The surface that this binder covers is a long, mostly helical face of its target, a PH domain-containing protein. Leucine, isoleucine, valine and alanine side chains run along it, flanked by charged residues, with a loop at one end. The binder is a 79-residue minibinder made of two helices. All structures and effects on binding described here are computed, and none has been observed experimentally.

Target sequence: MERSTSAMKQEEWIKNLKLAIIKEDIESIASLIKTLDPHQGKLEEIRALLQEAIKIVSSKKESIAQDIKKLQRASKYIK

Starting binder sequence: MISDEEFDKLIKILTKEIKIFEKIEKFIEELSKNIINKEKFDFEKQPKIIKKILEGASSLKKLEKKLKNFLKIVKKINQ

In silico complex, binder last:
């Protein structure tokens, strides 16, 4: 009866990672990756989710780069 | 109004955030490539690397809200 406990934890972990990706919560994504257990299966699904997480992090980097450009433009017009 | 010192602090903080997200992106990329091939990936090192990334991400998360508000103020001044 307890044989599926590890599988249930992996399913919950995957659900939590999907939720963190939807929320674009990079801290949660990184925290979940800390607890990744490669021995619990579903590694192809996890790899696909990690590819989605890369897109979220890359998008955030680009947003920050645009914020820097906006600040640099604003400093030219302030004063 | 934003002083030159406050502006430089904002740019420095945003640049640090980009660098932390670059590290997160690269880490997830390596994990995604190697998660299927367990023999080549050192899962014992991962908690230490993730811990350093999480410390950086958590620090910037607290500042991100303040930075976004600052950018809104700067945008209004330039209108």
């Amino acid at each position: 009866m307890e044989r599926s406990t590890s599988a249930m934890k992996q399913e919950e972990w995957i659900k939590n990672l999907k939720l963190a990706i939807i929320k674009e919560d990079i801290e949660s994504i990184a925290s979940l990756i800390k607890t990744l257990d490669p021995h619990q299966g579903k590694l192809e699904e996890i790899r696909a989710l990690l590819q989605e997480a890369i897109k979220i992090v890359s998008s955030k980097k680009e947003s920050i780069a645009q914020d820097i450009k906006k600040l640099q433009r604003a400093s030219k017009y302030i004063k | 109004m934003i002083s030159d010192e406050e502006f430089d602090k904002l740019i420095k903080i945003l640049t640090k955030e980009i660098k932390i997200f670059e590290k997160i992106e690269k880490f997830i990329e390596e994990l995604s490539k190697n998660i299927i091939n367990k023999e080549k990936f050192d899962f014992e090192k991962q908690p230490k690397i993730i811990k350093k990334i999480l410390e950086g991400a958590s620090s910037l998360k607290k500042l991100e809200k303040k930075l976004k508000n600052f950018l809104k103020i700067v945008k209004k001044i330039n209108q």

The binder's first helix supplies most of the starting interface, from Phe7 against target Leu71, through Phe21 against target Val57, to Ile35 against target Leu43. On its second helix, Lys61 and Glu64 form salt bridges with target Glu27 and Lys60, respectively. Every mutation is in the binder, and each candidate is built on the best design so far and compared with it.

Asp4Glu/Glu25Leu/Val74Ser leaves predicted affinity about the same. Binder Glu25 had formed a salt bridge with target Lys61, whereas leucine lies against target Ile54, Val57 and Ser58. Binder Ser74 loses valine's contact with target Ala74, and position 4 is peripheral in either form. New nonpolar contact may offset the losses, or none of these interactions may matter much. The starting design stays.

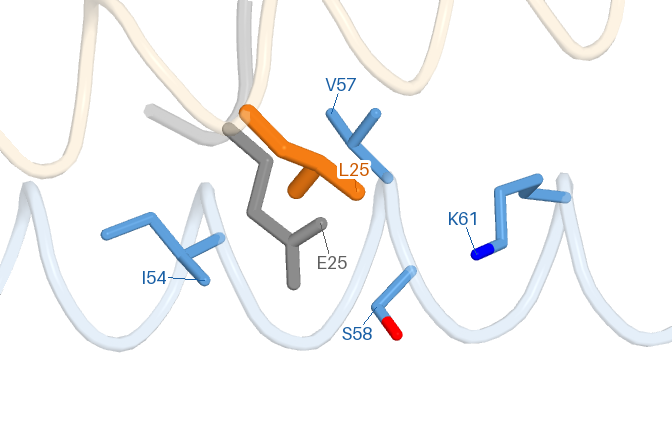
Glu25Leu beside target Ile54, Val57, Ser58 and Lys61, with the old side chain gray, the new one orange and target residues blue. Dashes in these pictures mark polar contacts in a single prediction; only those that persist from model to model count as bonds in the text.

Ser32Phe/Ile50Gln/Glu64Trp is predicted to bind much more weakly. The original serine donated or accepted a hydrogen bond at target Gln51, the isoleucine touched target Lys34, and the glutamate paired with target Lys60. The candidate cannot be placed reliably on the target, so its contacts are unknown. Crowding by a phenyl ring where a small serine sat is one possible cause.

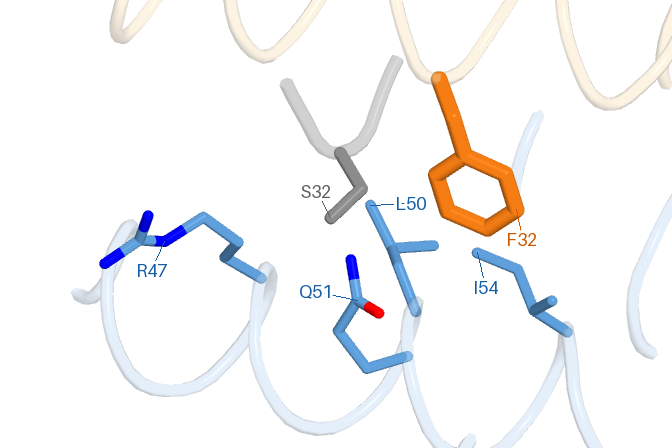
Ser32Phe, overlaid on the earlier design's pose, near target Arg47, Leu50, Gln51 and Ile54.

With Phe21Tyr/Leu31Gln, predicted affinity is far lower. Binder Phe21 had nestled among target Ile26, Val57, Lys61 and Ile64, and binder Leu31 against target Leu36 and Leu50. No dependable complex emerges, but both mutations bring polar groups into largely nonpolar surroundings, where they might shed water without finding a hydrogen-bond partner.

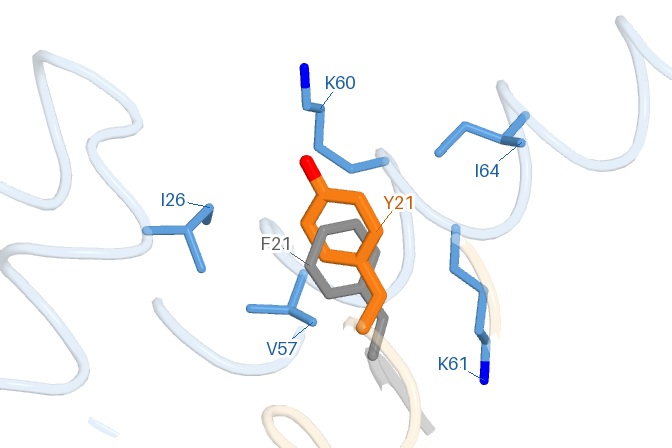
Phe21Tyr among target Ile26, Val57, Lys60, Lys61 and Ile64.

Glu25Asp/Ile35Leu is expected to hurt binding greatly. One mutation shortens the acid that reached target Lys61, and the other moves the branch point of a side chain that met target Leu36, Leu43, Ile46 and Arg47. Both look conservative, and without a trustworthy bound structure the size of the loss is unexplained.

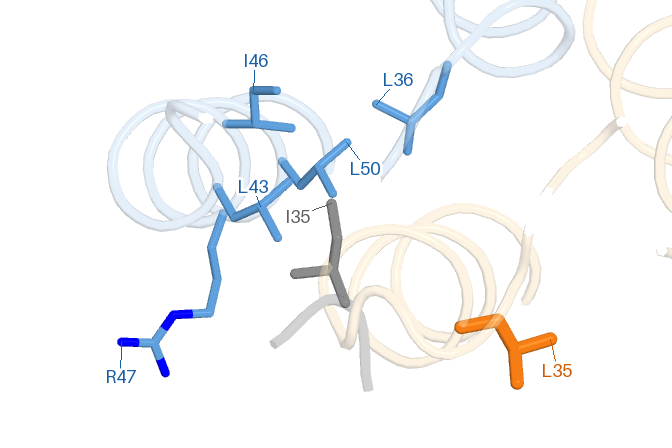
Ile35Leu, overlaid on the earlier design's pose, near target Leu36, Leu43, Ile46 and Arg47.

Ile35Leu/Lys38Phe is predicted to bind more weakly. Lys38, in the binder's loop, had formed a hydrogen bond to the backbone of target Pro38, which a phenylalanine side chain cannot do. The binding geometry is again uncertain, and because Ile35Leu has company in both candidates that contain it, its own effect remains open.

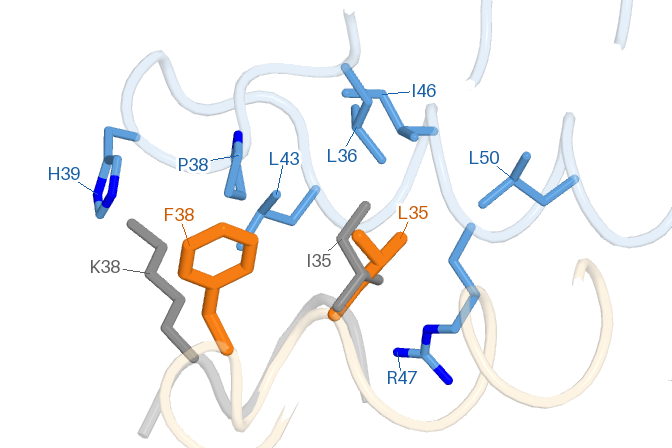
Ile35Leu and Lys38Phe near target Leu36, Pro38, His39 and Leu43.

Phe7Ile/Phe21Leu/Ile28Leu is predicted to bind much more tightly. Binder Ile7 keeps target Leu71 and Ser75 as neighbors and adds Ala74. Binder Leu21 retains target Val57 and Lys61, giving up Ile26 and Ile64 for Lys60. Binder Leu28 stays on target Ile54 but shifts from Ile33 and Leu50 to Ala53, and binder Phe41 now reaches target Pro38. Smaller or differently branched hydrophobic side chains may let the first helix seat better, although no single mutation can take the credit. All three are carried forward.

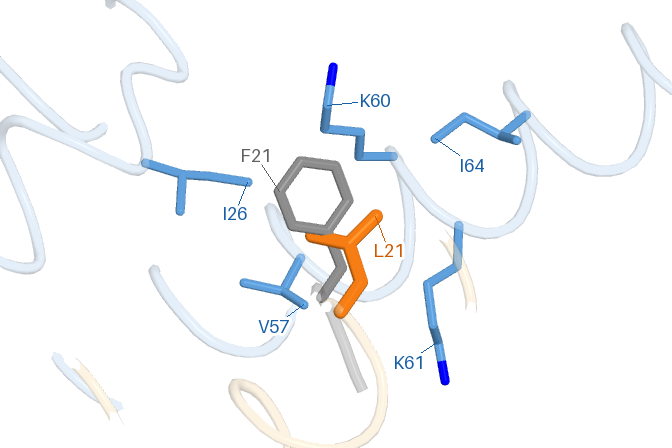
Phe21Leu among target Ile26, Val57, Lys60, Lys61 and Ile64.

For Leu14Met/Glu25Thr/Lys38Leu, predicted affinity is lower. Methionine extends beyond target Ile64 and Ile68 to Asp67 and Leu71, while threonine forfeits the salt bridge with target Lys61. Binder Leu38 meets target Pro38, but binder Phe41 leaves it. These mixed changes do not identify a cause, and they show that a side chain can touch more of the target without the design improving.

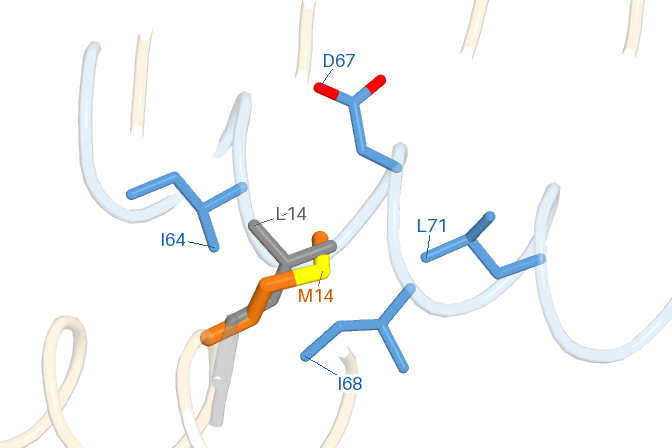
Leu14Met beside target Ile64, Asp67, Ile68 and Leu71.

Leu28Lys/Leu54Met is expected to hurt binding severely. Binder Leu28 had rested on target Ala53 and Ile54, and binder Leu54 on target Ala30 and Lys34. The new complex is too uncertain to inspect. The likelier culprit is the lysine, since burying a charge in a hydrophobic patch usually costs more than exchanging two nonpolar residues.

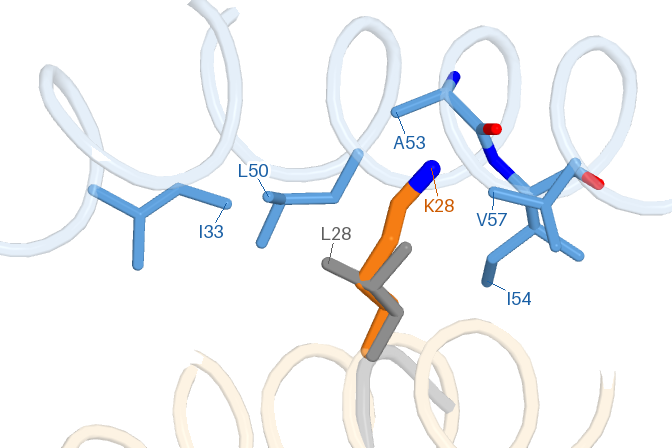
Leu28Lys, overlaid on the earlier design's pose, among target Ile33, Leu50, Ala53, Ile54 and Val57.

Ile24Val/Ser32Asp lowers predicted affinity. Valine gains a firmer contact with target Val57. Aspartate replaces serine's side-chain hydrogen bonds to target Arg47 and Gln51 with a salt bridge to Arg47, while nearby contacts with target Ile46 and Pro38 disappear. The ion pair may not repay the cost of holding a carboxylate against target Leu50.

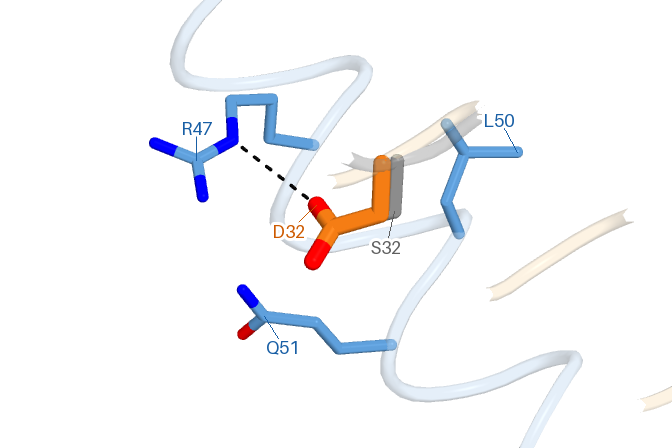
Ser32Asp beside target Arg47, Leu50 and Gln51.

Leu21Ala/Ile53Glu is predicted to bind far more weakly. Alanine keeps only target Lys61, losing Val57 and Lys60, and glutamate abandons the isoleucine's contact with target Ala30. Each binder helix thus gives up hydrophobic packing, which small gains elsewhere apparently cannot replace.

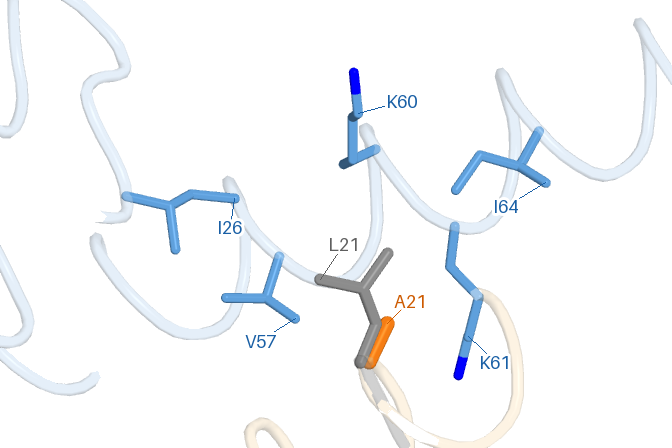
Leu21Ala near target Val57, Lys60 and Lys61.

Asp4Lys/Ile35Leu/Leu71Lys is expected to make little difference. Binder position 4 only grazes the target, and binder position 71 has no lasting contact before or after. Binder Leu35 keeps target Leu36 but lets go of Leu43, Ile46 and Arg47, suggesting that the wider reach of isoleucine is dispensable in this background. The candidate is not kept.

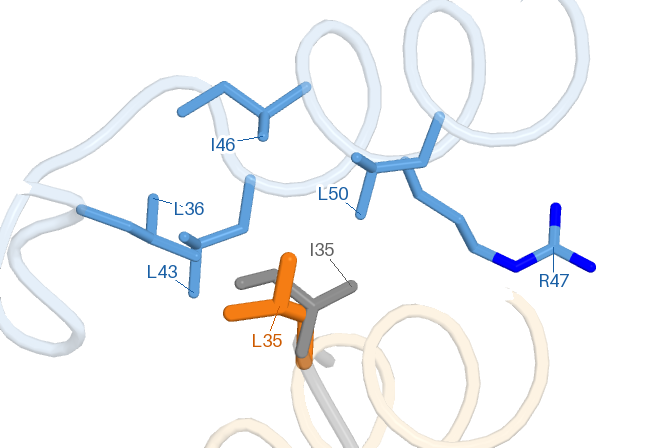
Ile35Leu near target Leu36, Leu43, Ile46 and Arg47.

With Leu14Lys/Ile35Leu, predicted affinity is higher. Binder Lys14 preserves the packing against target Ile64 and Ile68, adds Leu71, and forms a salt bridge with target Asp67. Lysine suits such a site because its hydrocarbon stem can cover nonpolar residues while its charged tip reaches an acid. Binder Leu35 again touches only target Leu36 and was part of the preceding neutral candidate, so the lysine is the more probable source of the gain. Both mutations enter the best design so far.

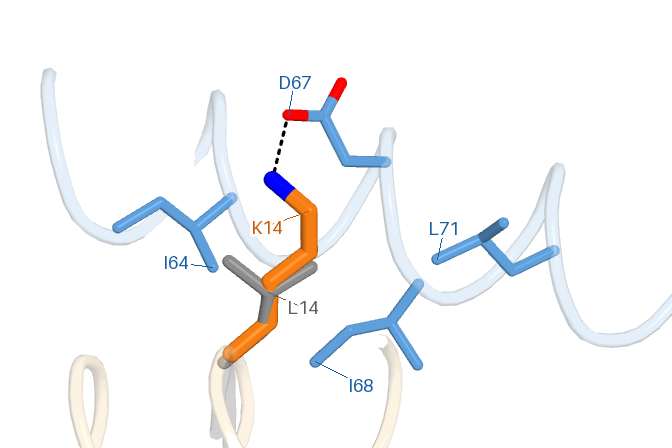
Leu14Lys beside target Ile64, Asp67, Ile68 and Leu71.

Glu25Lys/Ser32Gly is predicted to bind about equally well and is set aside. The new lysine touches target Ile54 but places a positive charge near target Lys61, formerly the glutamate's partner. Binder Glu22 takes over that salt bridge, perhaps cushioning the reversal. Glycine loses the hydrogen bond to target Gln51 and most of the contact with Leu50, so neither appears essential at this position.

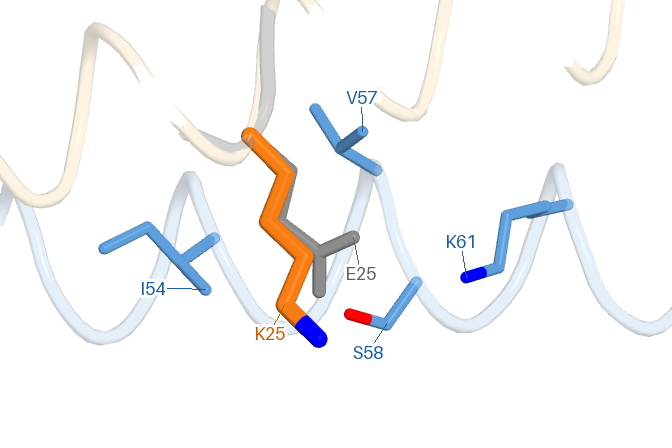
Glu25Lys beside target Ile54, Val57, Ser58 and Lys61.

Predicted affinity is essentially unchanged by Phe41Tyr/Leu54Glu. Tyrosine loses the contact with target Pro38, and glutamate leaves target Ala30 while staying against Lys34. Binder Leu31 picks up target Leu36. Both mutated sites seem to tolerate polar groups, but neither mutation is retained.

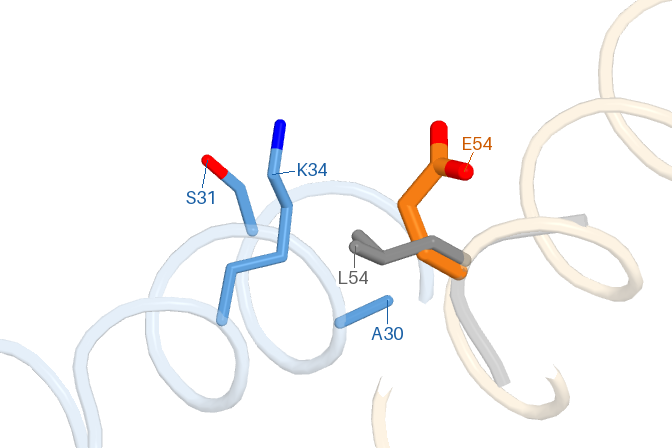
Leu54Glu beside target Ala30, Ser31 and Lys34.

Lys14Tyr/Leu31Ile is expected to hurt binding substantially. Tyrosine covers the same target residues as lysine but cannot form the salt bridge with target Asp67. Isoleucine, which branches closer to the backbone than leucine, only brushes target Ile33 and Leu50 where leucine had packed. Either loss, or both, could account for the result.

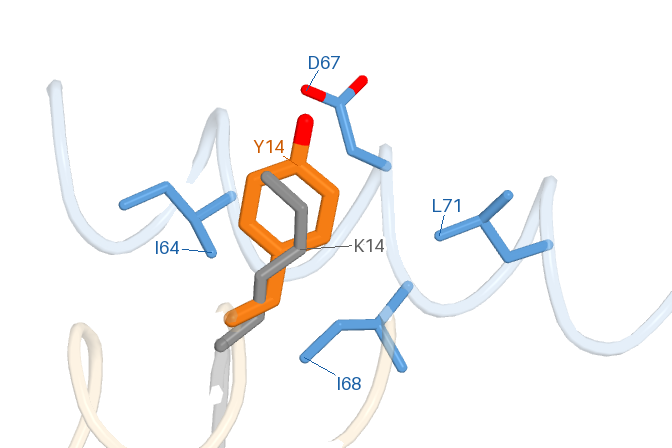
Lys14Tyr beside target Ile64, Asp67, Ile68 and Leu71.

For Leu31Ile/Ile36Phe/Glu64Gly, predicted affinity is much lower. Binder Ile31 again pulls away from target Ile33 and Leu50. Phenylalanine spreads from target Arg47 onto Leu43 and Glu44, while glycine removes the salt bridge with target Lys60 and may loosen the second helix, which loses contacts with target Ile26 and Ile33. The recurrence of Leu31Ile in a large loss makes it a suspect, though it has not been tested alone.

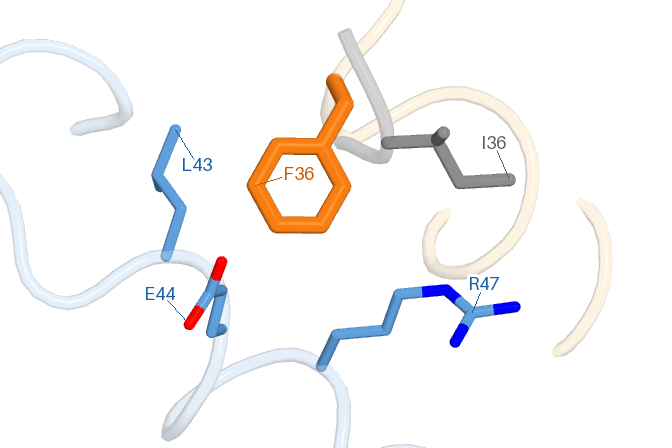
Ile36Phe beside target Leu43, Glu44 and Arg47.

Ile7Tyr/Lys38Phe/Ile53Leu is predicted to bind more weakly. Every new side chain nevertheless gains contact: tyrosine with target Ile78, phenylalanine with target Pro38 and Leu43, and leucine with target Ile33. The contacts do not explain the decline, although it matches the earlier candidates that made binder position 38 hydrophobic.

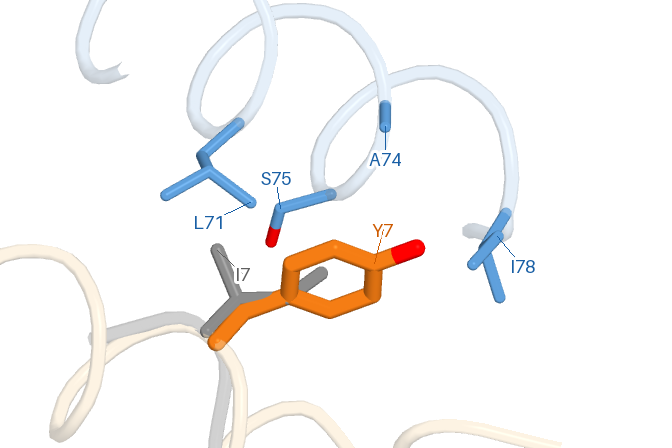
Ile7Tyr beside target Leu71, Ala74, Ser75 and Ile78.

Glu25Ala/Glu64Gln is expected neither to help nor to hurt appreciably. The mutations remove salt bridges with target Lys61 and Lys60, but binder Glu22 again pairs with target Lys61. Neither of the replaced acids therefore seems necessary. The best design so far is unchanged.

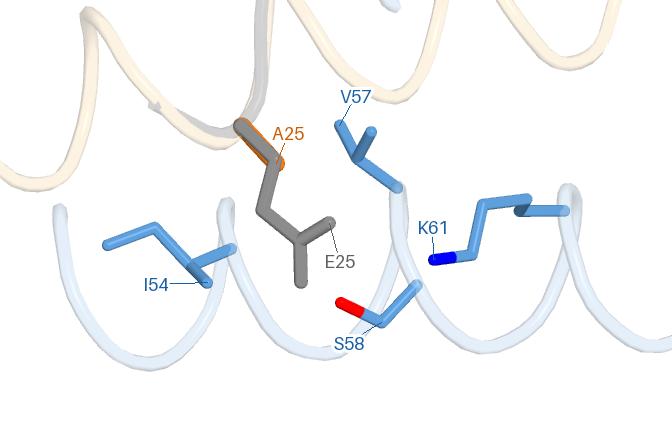
Glu25Ala beside target Ile54, Val57, Ser58 and Lys61.

Ile36Lys/Phe41Met is expected to help binding. Lysine lies against target Arg47 as isoleucine did, and methionine takes phenylalanine's place on target Pro38. Binder Ser32 also gains a backbone hydrogen bond with target Arg47. More flexible side chains may let this end of the binder settle, but the contacts change too little to establish a cause. Both mutations are kept.

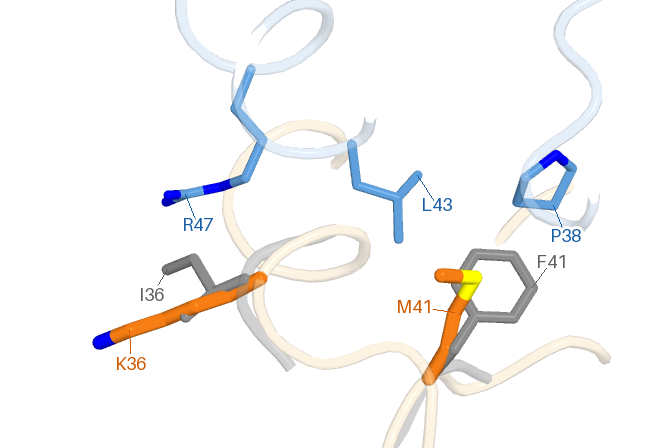
Phe41Met and Ile36Lys near target Pro38, Leu43 and Arg47.

The best design overall carries Phe7Ile/Leu14Lys/Phe21Leu/Ile28Leu/Ile35Leu/Ile36Lys/Phe41Met. It is predicted to bind much more tightly than the starting design, and its interface is modelled with confidence.

Final binder sequence: MISDEEIDKLIKIKTKEIKILEKIEKFLEELSKNLKNKEKMDFEKQPKIIKKILEGASSLKKLEKKLKNFLKIVKKINQ

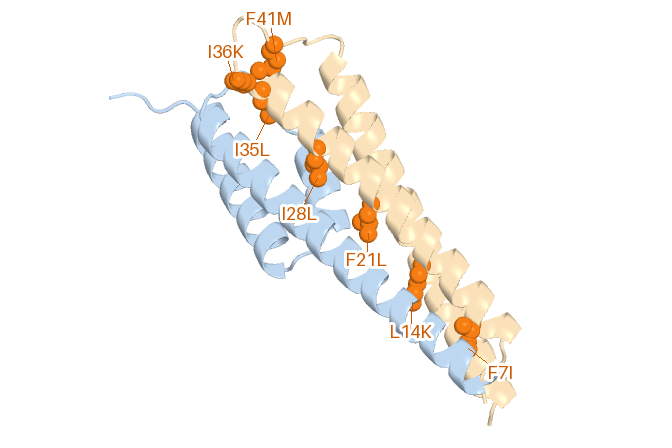
The final complex, with the target pale blue, the binder pale orange and the side chains that differ from the start shown as orange spheres.

Against this target, the predictions favor a first helix lined with medium-sized aliphatic side chains. The largest gain comes jointly from binder Ile7 on target Leu71 and Ala74, binder Leu21 on target Val57, and binder Leu28 on target Ala53 and Ile54. Binder Leu31, on target Leu50, is worth preserving, since every candidate that replaces it has far lower predicted affinity, albeit with other mutations present. At binder position 14 the preference is for lysine, which combines nonpolar packing with a salt bridge to target Asp67. Near the binder's loop, the predictions favor a small, uncharged residue at 32 and the pairing of Lys36 with Met41, and they accept leucine at 35 in the improved background.

Binder positions 25 and 54 appear more forgiving, and the salt bridges made by binder Glu25 and Glu64 seem expendable. The changes to avoid, each inferred from combined mutations, are added polarity at binder positions 21, 28, 31 or 53, truncation at 21, isoleucine at 31, bulk or negative charge at 32, and a hydrophobic replacement for Lys38. Aromatic side chains that merely touch more of the target bring no predicted advantage in these candidates, so shape and charge are better guides than contact alone.